# Side-chain requirements of a nanobody at a strand-and-loop site

A protein surface built from β-strands and an acidic loop poses a mixed chemical problem. A binder must cover hydrophobic side chains and satisfy exposed backbone groups, while leaving nearby charges access to water or to a polar partner. The site examined here belonged to a Lachnospiraceae protein annotated as telomeric repeat-binding factor 2, possibly a single domain of it, and the binder was a nanobody. All structures, and all gains and losses in binding, were computed rather than measured.

Target sequence: MANLTNFIYCINAERIPAGDGKGESINAMGVLSALTPEFVPGTFSFSIIFSVLDVDVSSNNTIQIVFSKDGEEKGLIDSGNITIPPMPNENEIGLPDEYKGLNMSMDFRNVIFEAEGLYDTAVFFNGQLLGHNPIYVKGKR

Starting nanobody: EVQLVESGGGLVQAGESLRLSCAASGSISGIRAAGWYRQPPGKQREGVAAIVGKVRTYYAESVKGRFAISKANAKNTVYLQMNSLRPEDTAVYYCKVFLGRDSYWGQGTQVTVSS

Structure prediction before any mutation:
């Protein structure tokens, strides 16, 4: 059963290719415990990083994230279903199937925050809720 | 130790309703998120419905408009109201509950819908 791990909010995420050109890792730059635009209402740019383990990487998989303010029905960011095609990964040769997986990063630039408060990123994989990831939004001023 | 107890399954006729319950017990601080999943005979487990925070709900397209997820944090219980049931809704239904940083699965409850 697929599971979510390594969920991080950060200022920026950068994919780093492996030295042999196969596979990637992700650098999280400026890990965040809160989202702090200069003022609210205002804009803020950030990234998310997460991993999904116990994945059949030889088939198409779908990921959806929804980032929303607690108490609101509509998401501020809704990725829709993103299809992740199968990709060879030599680093997974010999791993037990439950440790095979995907590393994801998504960048959100100039997101408009109309209100301070508690927000959450829900992560769905093949239509299944894997986790929810709260974070507080507070203007600096 | 946290335990989940699912109830409310059974055999019903097409068009009828059932309400599933998933009650969490133990030292818990409240349900932050939850989902219902089902495994039809001979198929993989699939997502049915999810609730995150106070009001944010999600549904599989096949159940949208017929099923409703809710939670009652005072009772540490998650519900799935299943209306207008169809034979293709026949499955073992599982709840998954997020308590703090941890998640827990129920043991499953059988729902069988006959024509």

Residues were numbered sequentially along each chain, without an antibody numbering scheme. Initially, F98 of the binder's CDR3 lay along target strand residues L129 to H132, while framework residues Y37 and R45 hydrogen-bonded to target L129 and Q128, respectively. CDR1 met target H132, and CDR2 reached the target loop from D70 to K74. Each variant was made from the best design so far, termed the incumbent.

## CDR1 and CDR2 around target H132

The sequence containing V52T and G53A was predicted to bind the target more loosely than the starting design. Binder V52 had rested against target L129 and H132, and G53 had grazed target D70, but the variant could not be placed reliably. A hydroxyl at a hydrophobic contact or the loss of glycine's flexibility could have been responsible.

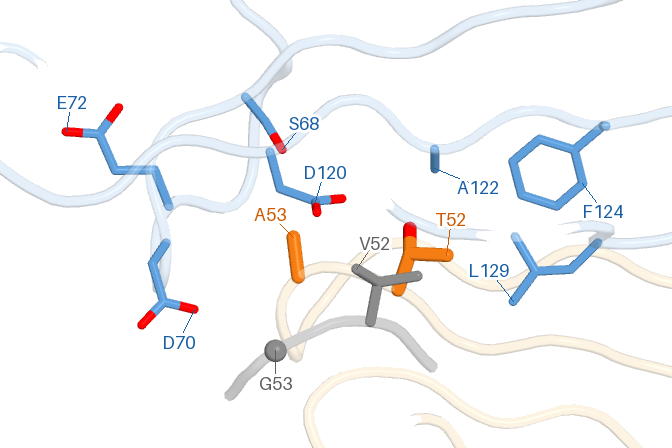
V52T and G53A near target D70, D120 and L129, with old side chains in gray, new ones in orange and target residues in blue. Dashes in these pictures mark polar contacts in a single prediction; the description keeps to bonds found in a majority of the models.

By the model's reckoning, the R32S/V52I variant was a stronger binder than the incumbent, which it replaced. Binder R32 had simply leaned on target H132, whereas serine hydrogen-bonded to it. I52 kept valine's contacts with target L129 and H132 while offering more hydrocarbon surface. Elsewhere, binder V55 reached target E73, and binder R56 gained a hydrogen bond to target S68. The contributions of the two mutations could not be separated.

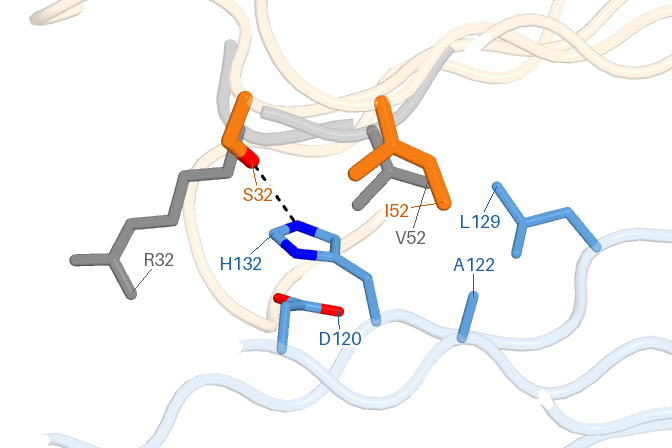
V52I and R32S with target D120, A122, L129 and H132.

## CDR3 on the strand and the contacts flanking it

The R56L/F98Y variant was expected to bind far more tightly than the incumbent, and both mutations were carried forward. Binder Y98 stayed against target L129, G131 and H132 and added hydrogen bonds to the backbone of L129 and L130. L56 gave up arginine's contacts with target S68, E72 and E73 to lie against K74, whose long aliphatic stem could suit a leucine. Binder A50 and I52 also gained contact with target F124 and D120, respectively, and the binder's K54 backbone bonded to target D70. Either mutation might have driven this closer fit.

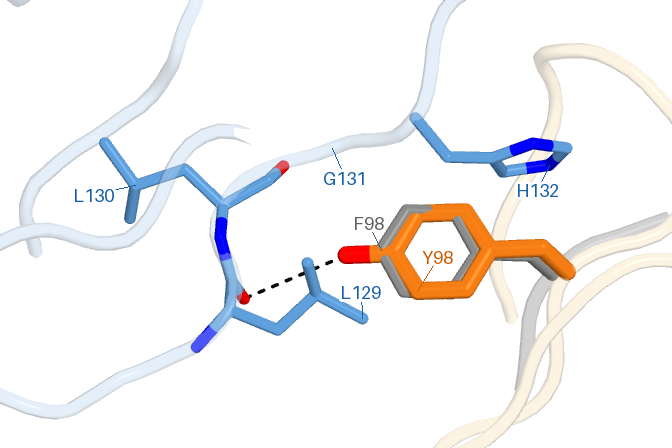
F98Y beside target L129, L130, G131 and H132.

K54H with Y98H rendered the binder far less potent in the prediction, and the incumbent was kept. Binder K54 had touched target D70 and G71 while Y98 lay on the strand; with histidine at both positions, no dependable binding geometry emerged. The smaller, more polar imidazole may have covered the strand poorly, although the change at position 54 could also have mattered.

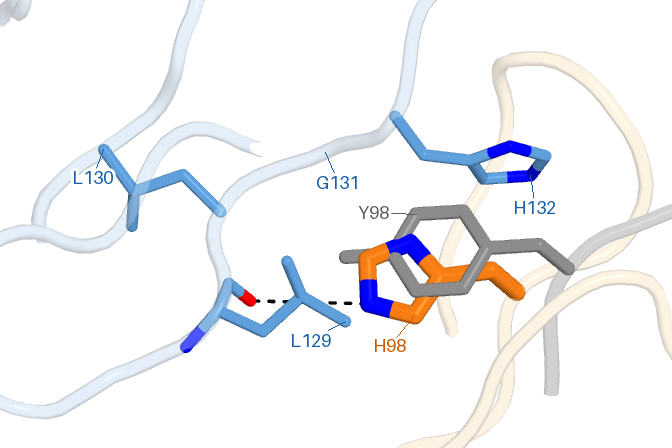
Y98H with target residues L129 to H132.

The sequence containing S32H and Y98L was computed to bind much more loosely. It replaced both the serine bonded to target H132 and the ring spanning target L129 to H132, and its position on the target was uncertain. Leucine is hydrophobic but lacks a flat face, and histidine needs more room than serine, so either change was a plausible cause.

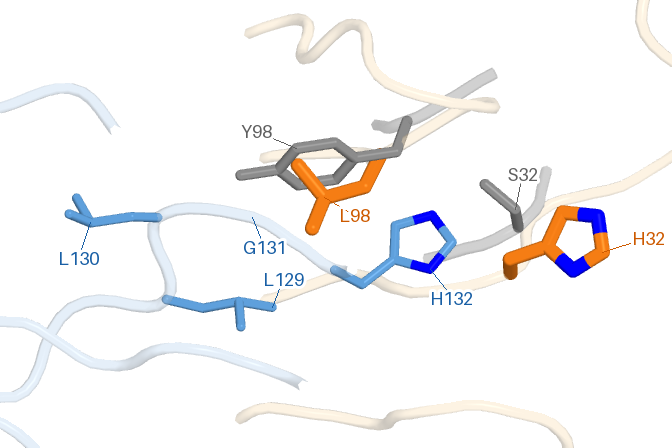
Y98L and S32H alongside target L129, L130, G131 and H132.

The model judged the I52V/Y98F/L99D variant a far weaker binder than the incumbent. Binder I52 had contacted target D120 and A122, Y98 had bonded to the strand, and L99 had no steady partner. No trustworthy complex was obtained. Because V52 and F98 had both been accommodated in the starting design, suspicion fell on the new aspartate, whose charge might have disturbed CDR3, but it was not tested alone.

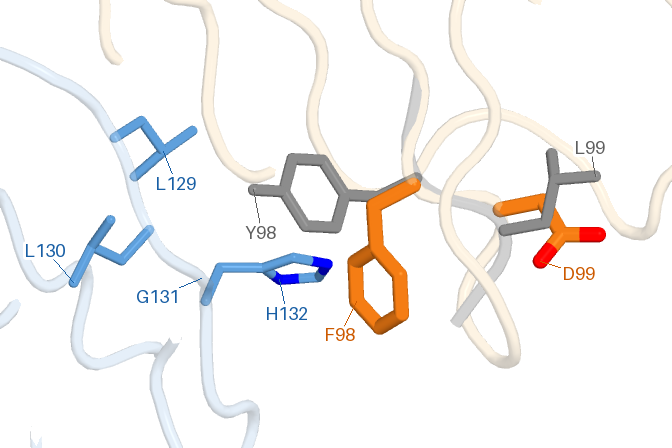
Y98F and L99D, with the variant laid onto the earlier design's pose, beside target L129 to H132.

The K54Y/V55Y variant was expected to hold the target much less tightly. Binder K54 and V55 had followed the target loop from D70 to E73, whereas the variant had no well-defined placement. Two bulky rings may have been too much for this close approach, and the mutation at position 54 also removed a positive charge beside an acidic stretch.

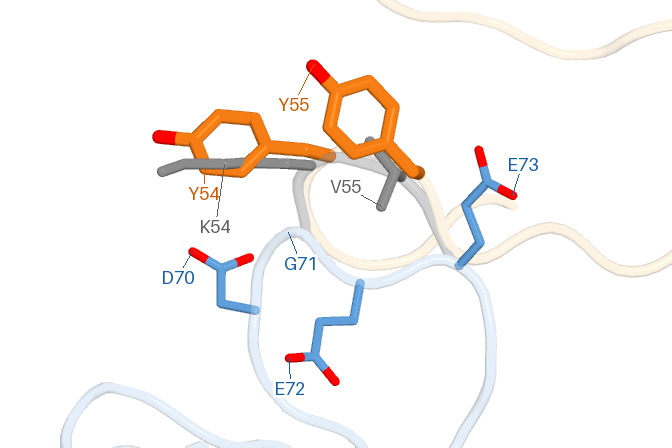
V55Y and K54Y at target D70, G71, E72 and E73.

S32Y with Y98F left the binder far less potent, according to the calculation. Binder Y32 pressed against target D120 and H132 without serine's hydrogen bond, and binder I52 lost its contact with D120. F98 still covered the strand, though without tyrosine's bonds to the backbone. Since that ring stayed in place, bulk at position 32 was a reasonable, unproven explanation.

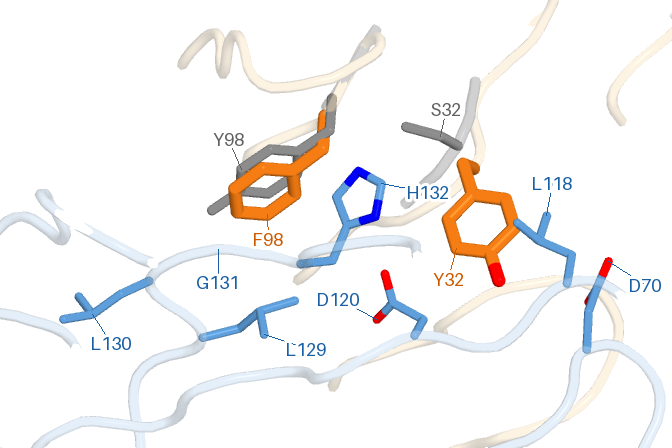
Y98F and S32Y among target D70, L118, D120 and L129 to H132.

## The strand face around target F124

The sequence containing A33W, A50W and I52Y was predicted to bind far more loosely. Each new ring found partners. W33 hydrogen-bonded to target D120 and spread from H132 onto A122, F124 and L129; W50 added target Q128; and Y52 met target D70 and D120. However, binder Y37 and Y98 both lost their hydrogen bonds to the target L129 backbone, and binder K54 no longer lay against target D70. The added bulk apparently made new contacts at the expense of established ones.

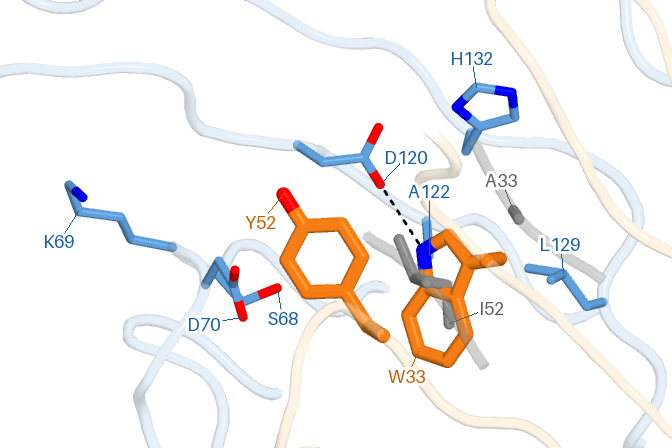
I52Y and A33W with target D70, D120, A122, L129 and H132.

By the model's estimate, the Y58R/Y98G variant was a much weaker binder than the incumbent. Binder Y58 had rested on target F124 and Y98 on the strand, and without these rings no convincing arrangement was found. Arginine probably made a poor substitute on a hydrophobic patch, while glycine left no side chain to cover the strand.

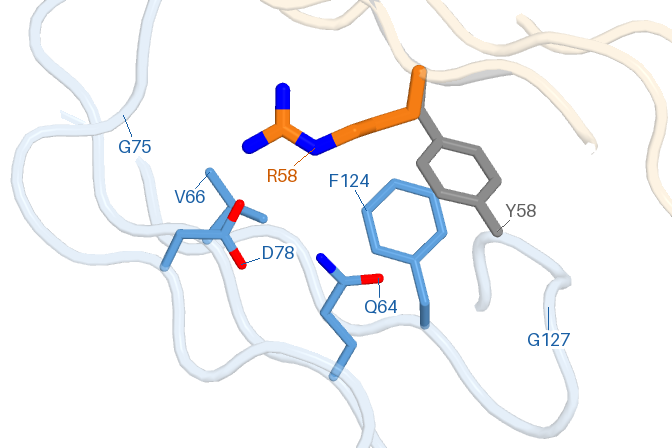
Y58R, with the variant laid onto the earlier design's pose, near target V66, D78, F124 and G127.

## The target loop, the strand and the interface margins

The V55A/Y98F variant was expected to bind more tightly, and it became the incumbent. Binder A55 kept contact with target G71 and E73 but not E72, binder L56 gained target V66, and binder I52 lost target D120. F98 covered target L129 to H132 without tyrosine's hydrogen bonds, so the hydroxyl was dispensable in this setting. The smaller residue at position 55 may have let CDR2 settle more comfortably against the loop.

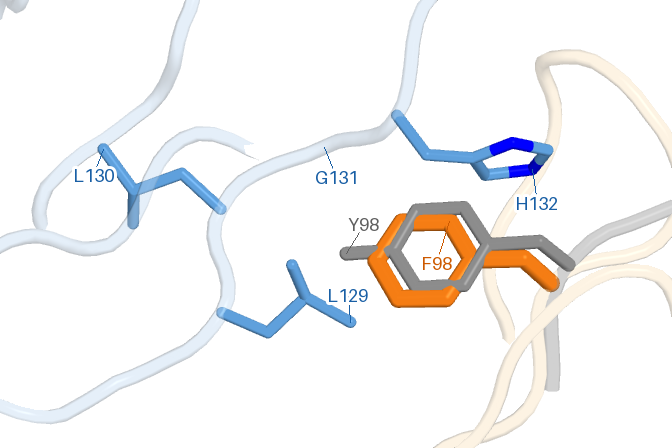
Y98F against target L129, L130, G131 and H132.

A34N with R101W made the binder far less potent in the model, and the variant was discarded. Binder residue 34 only brushed target L129 before and after, and residue 101 had no lasting contact in either form. A hydrogen bond from the binder's G100 backbone to target H132 disappeared, hinting at a shift in CDR3, but the contacts did not explain so large a loss.

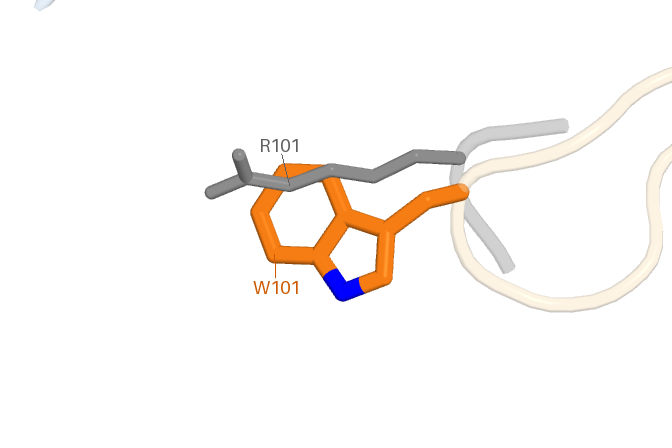
R101W, with no target residue close enough to be drawn.

The sequence containing A34N, L56Y and T57R was computed to bind more tightly, and all three mutations were retained. Binder Y56 kept leucine's contacts with target V66 and K74 and extended to G75, while R57 and N34 only skimmed target E73 and L129, respectively. Binder I31 newly engaged target D70, L118 and D120. This added packing may have outweighed the loss of the hydrogen bonds from binder S32 and G100 to target H132, and of binder Y37's contact with target Q128. The tolerance of A34N here also pointed to R101W as the likelier liability in the preceding variant.

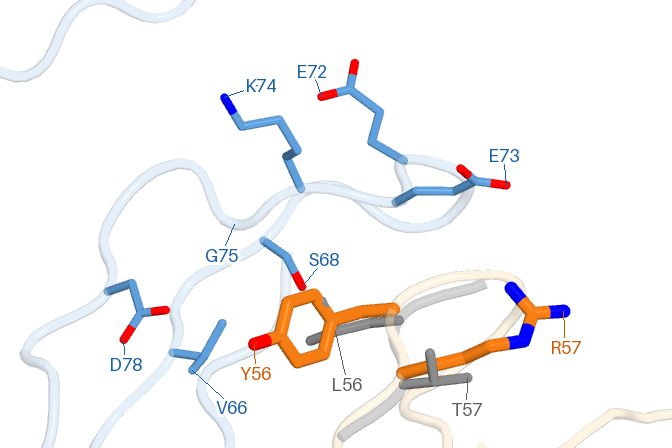
L56Y and T57R with target V66, E73, K74 and G75.

The model rated the I52Y/F98L variant a far weaker binder than the new incumbent. Binder I52 had fitted among target D120, A122 and L129, and F98 had lain along the strand with its backbone bonded to target H132. The variant could not be positioned with any certainty. As with earlier variants bearing these residues, crowding at position 52 and the loss of a flat ring at 98 were both credible causes.

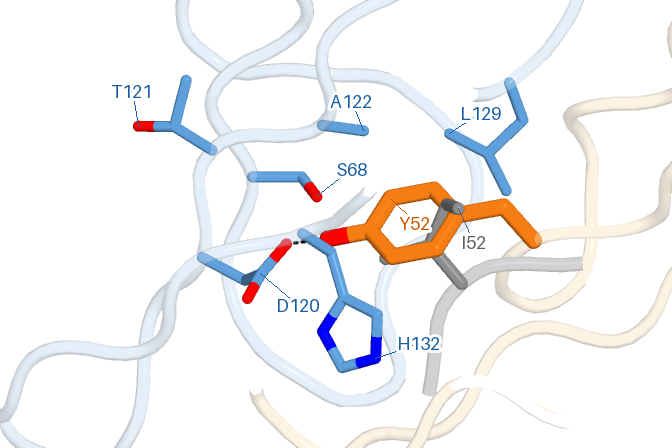
I52Y among target S68, D120, A122, L129 and H132.

The A55Y/F98G variant was expected to bind far less tightly, and the incumbent stood. Binder A55 had sat against target G71, E72 and E73, and F98 against the strand, but no reliable structure showed what replaced these contacts. The mutations plausibly added bulk where space was short and removed it where coverage was needed.

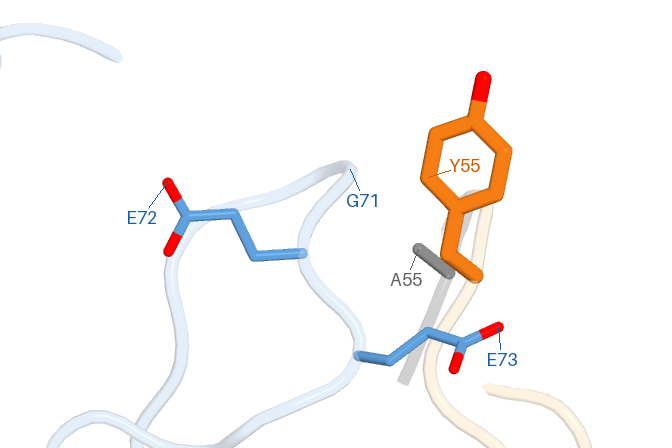
A55Y beside target G71, E72 and E73.

## The assembled interface

The best design overall carried R32S, A34N, V52I, V55A, R56Y and T57R relative to the start, with position 98 restored to phenylalanine. It was predicted to bind far more tightly than the starting nanobody, and its interface was modelled with confidence.

Final nanobody: EVQLVESGGGLVQAGESLRLSCAASGSISGISANGWYRQPPGKQREGVAAIIGKAYRYYAESVKGRFAISKANAKNTVYLQMNSLRPEDTAVYYCKVFLGRDSYWGQGTQVTVSS

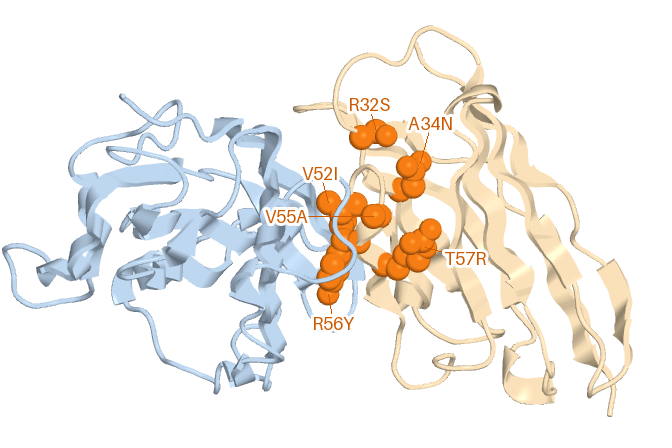
The final complex, with the target in pale blue, the binder in pale orange and side chains that differ from the start as orange spheres.

The predictions favored a binder with phenylalanine or tyrosine at position 98, lying along target L129 to H132 and supported by framework hydrogen bonds from Y37 and R45. On the neighboring strand face, they favored small residues at binder positions 32, 33 and 50, isoleucine at 31 and 52, and a retained Y58 against target F124. Along the target loop, the preferred combination was binder K54 beside target D70, a small side chain at 55, and leucine or tyrosine at 56 against target V66 and K74.

The modelled outcomes argued against large rings at binder positions 32, 33, 50, 52, 54 and 55, against histidine, leucine or glycine at 98, and against aspartate at 99 or tryptophan at 101, even though those two positions had no steady contact with the target. Because every variant combined mutations, each of these preferences remained an inference from combinations.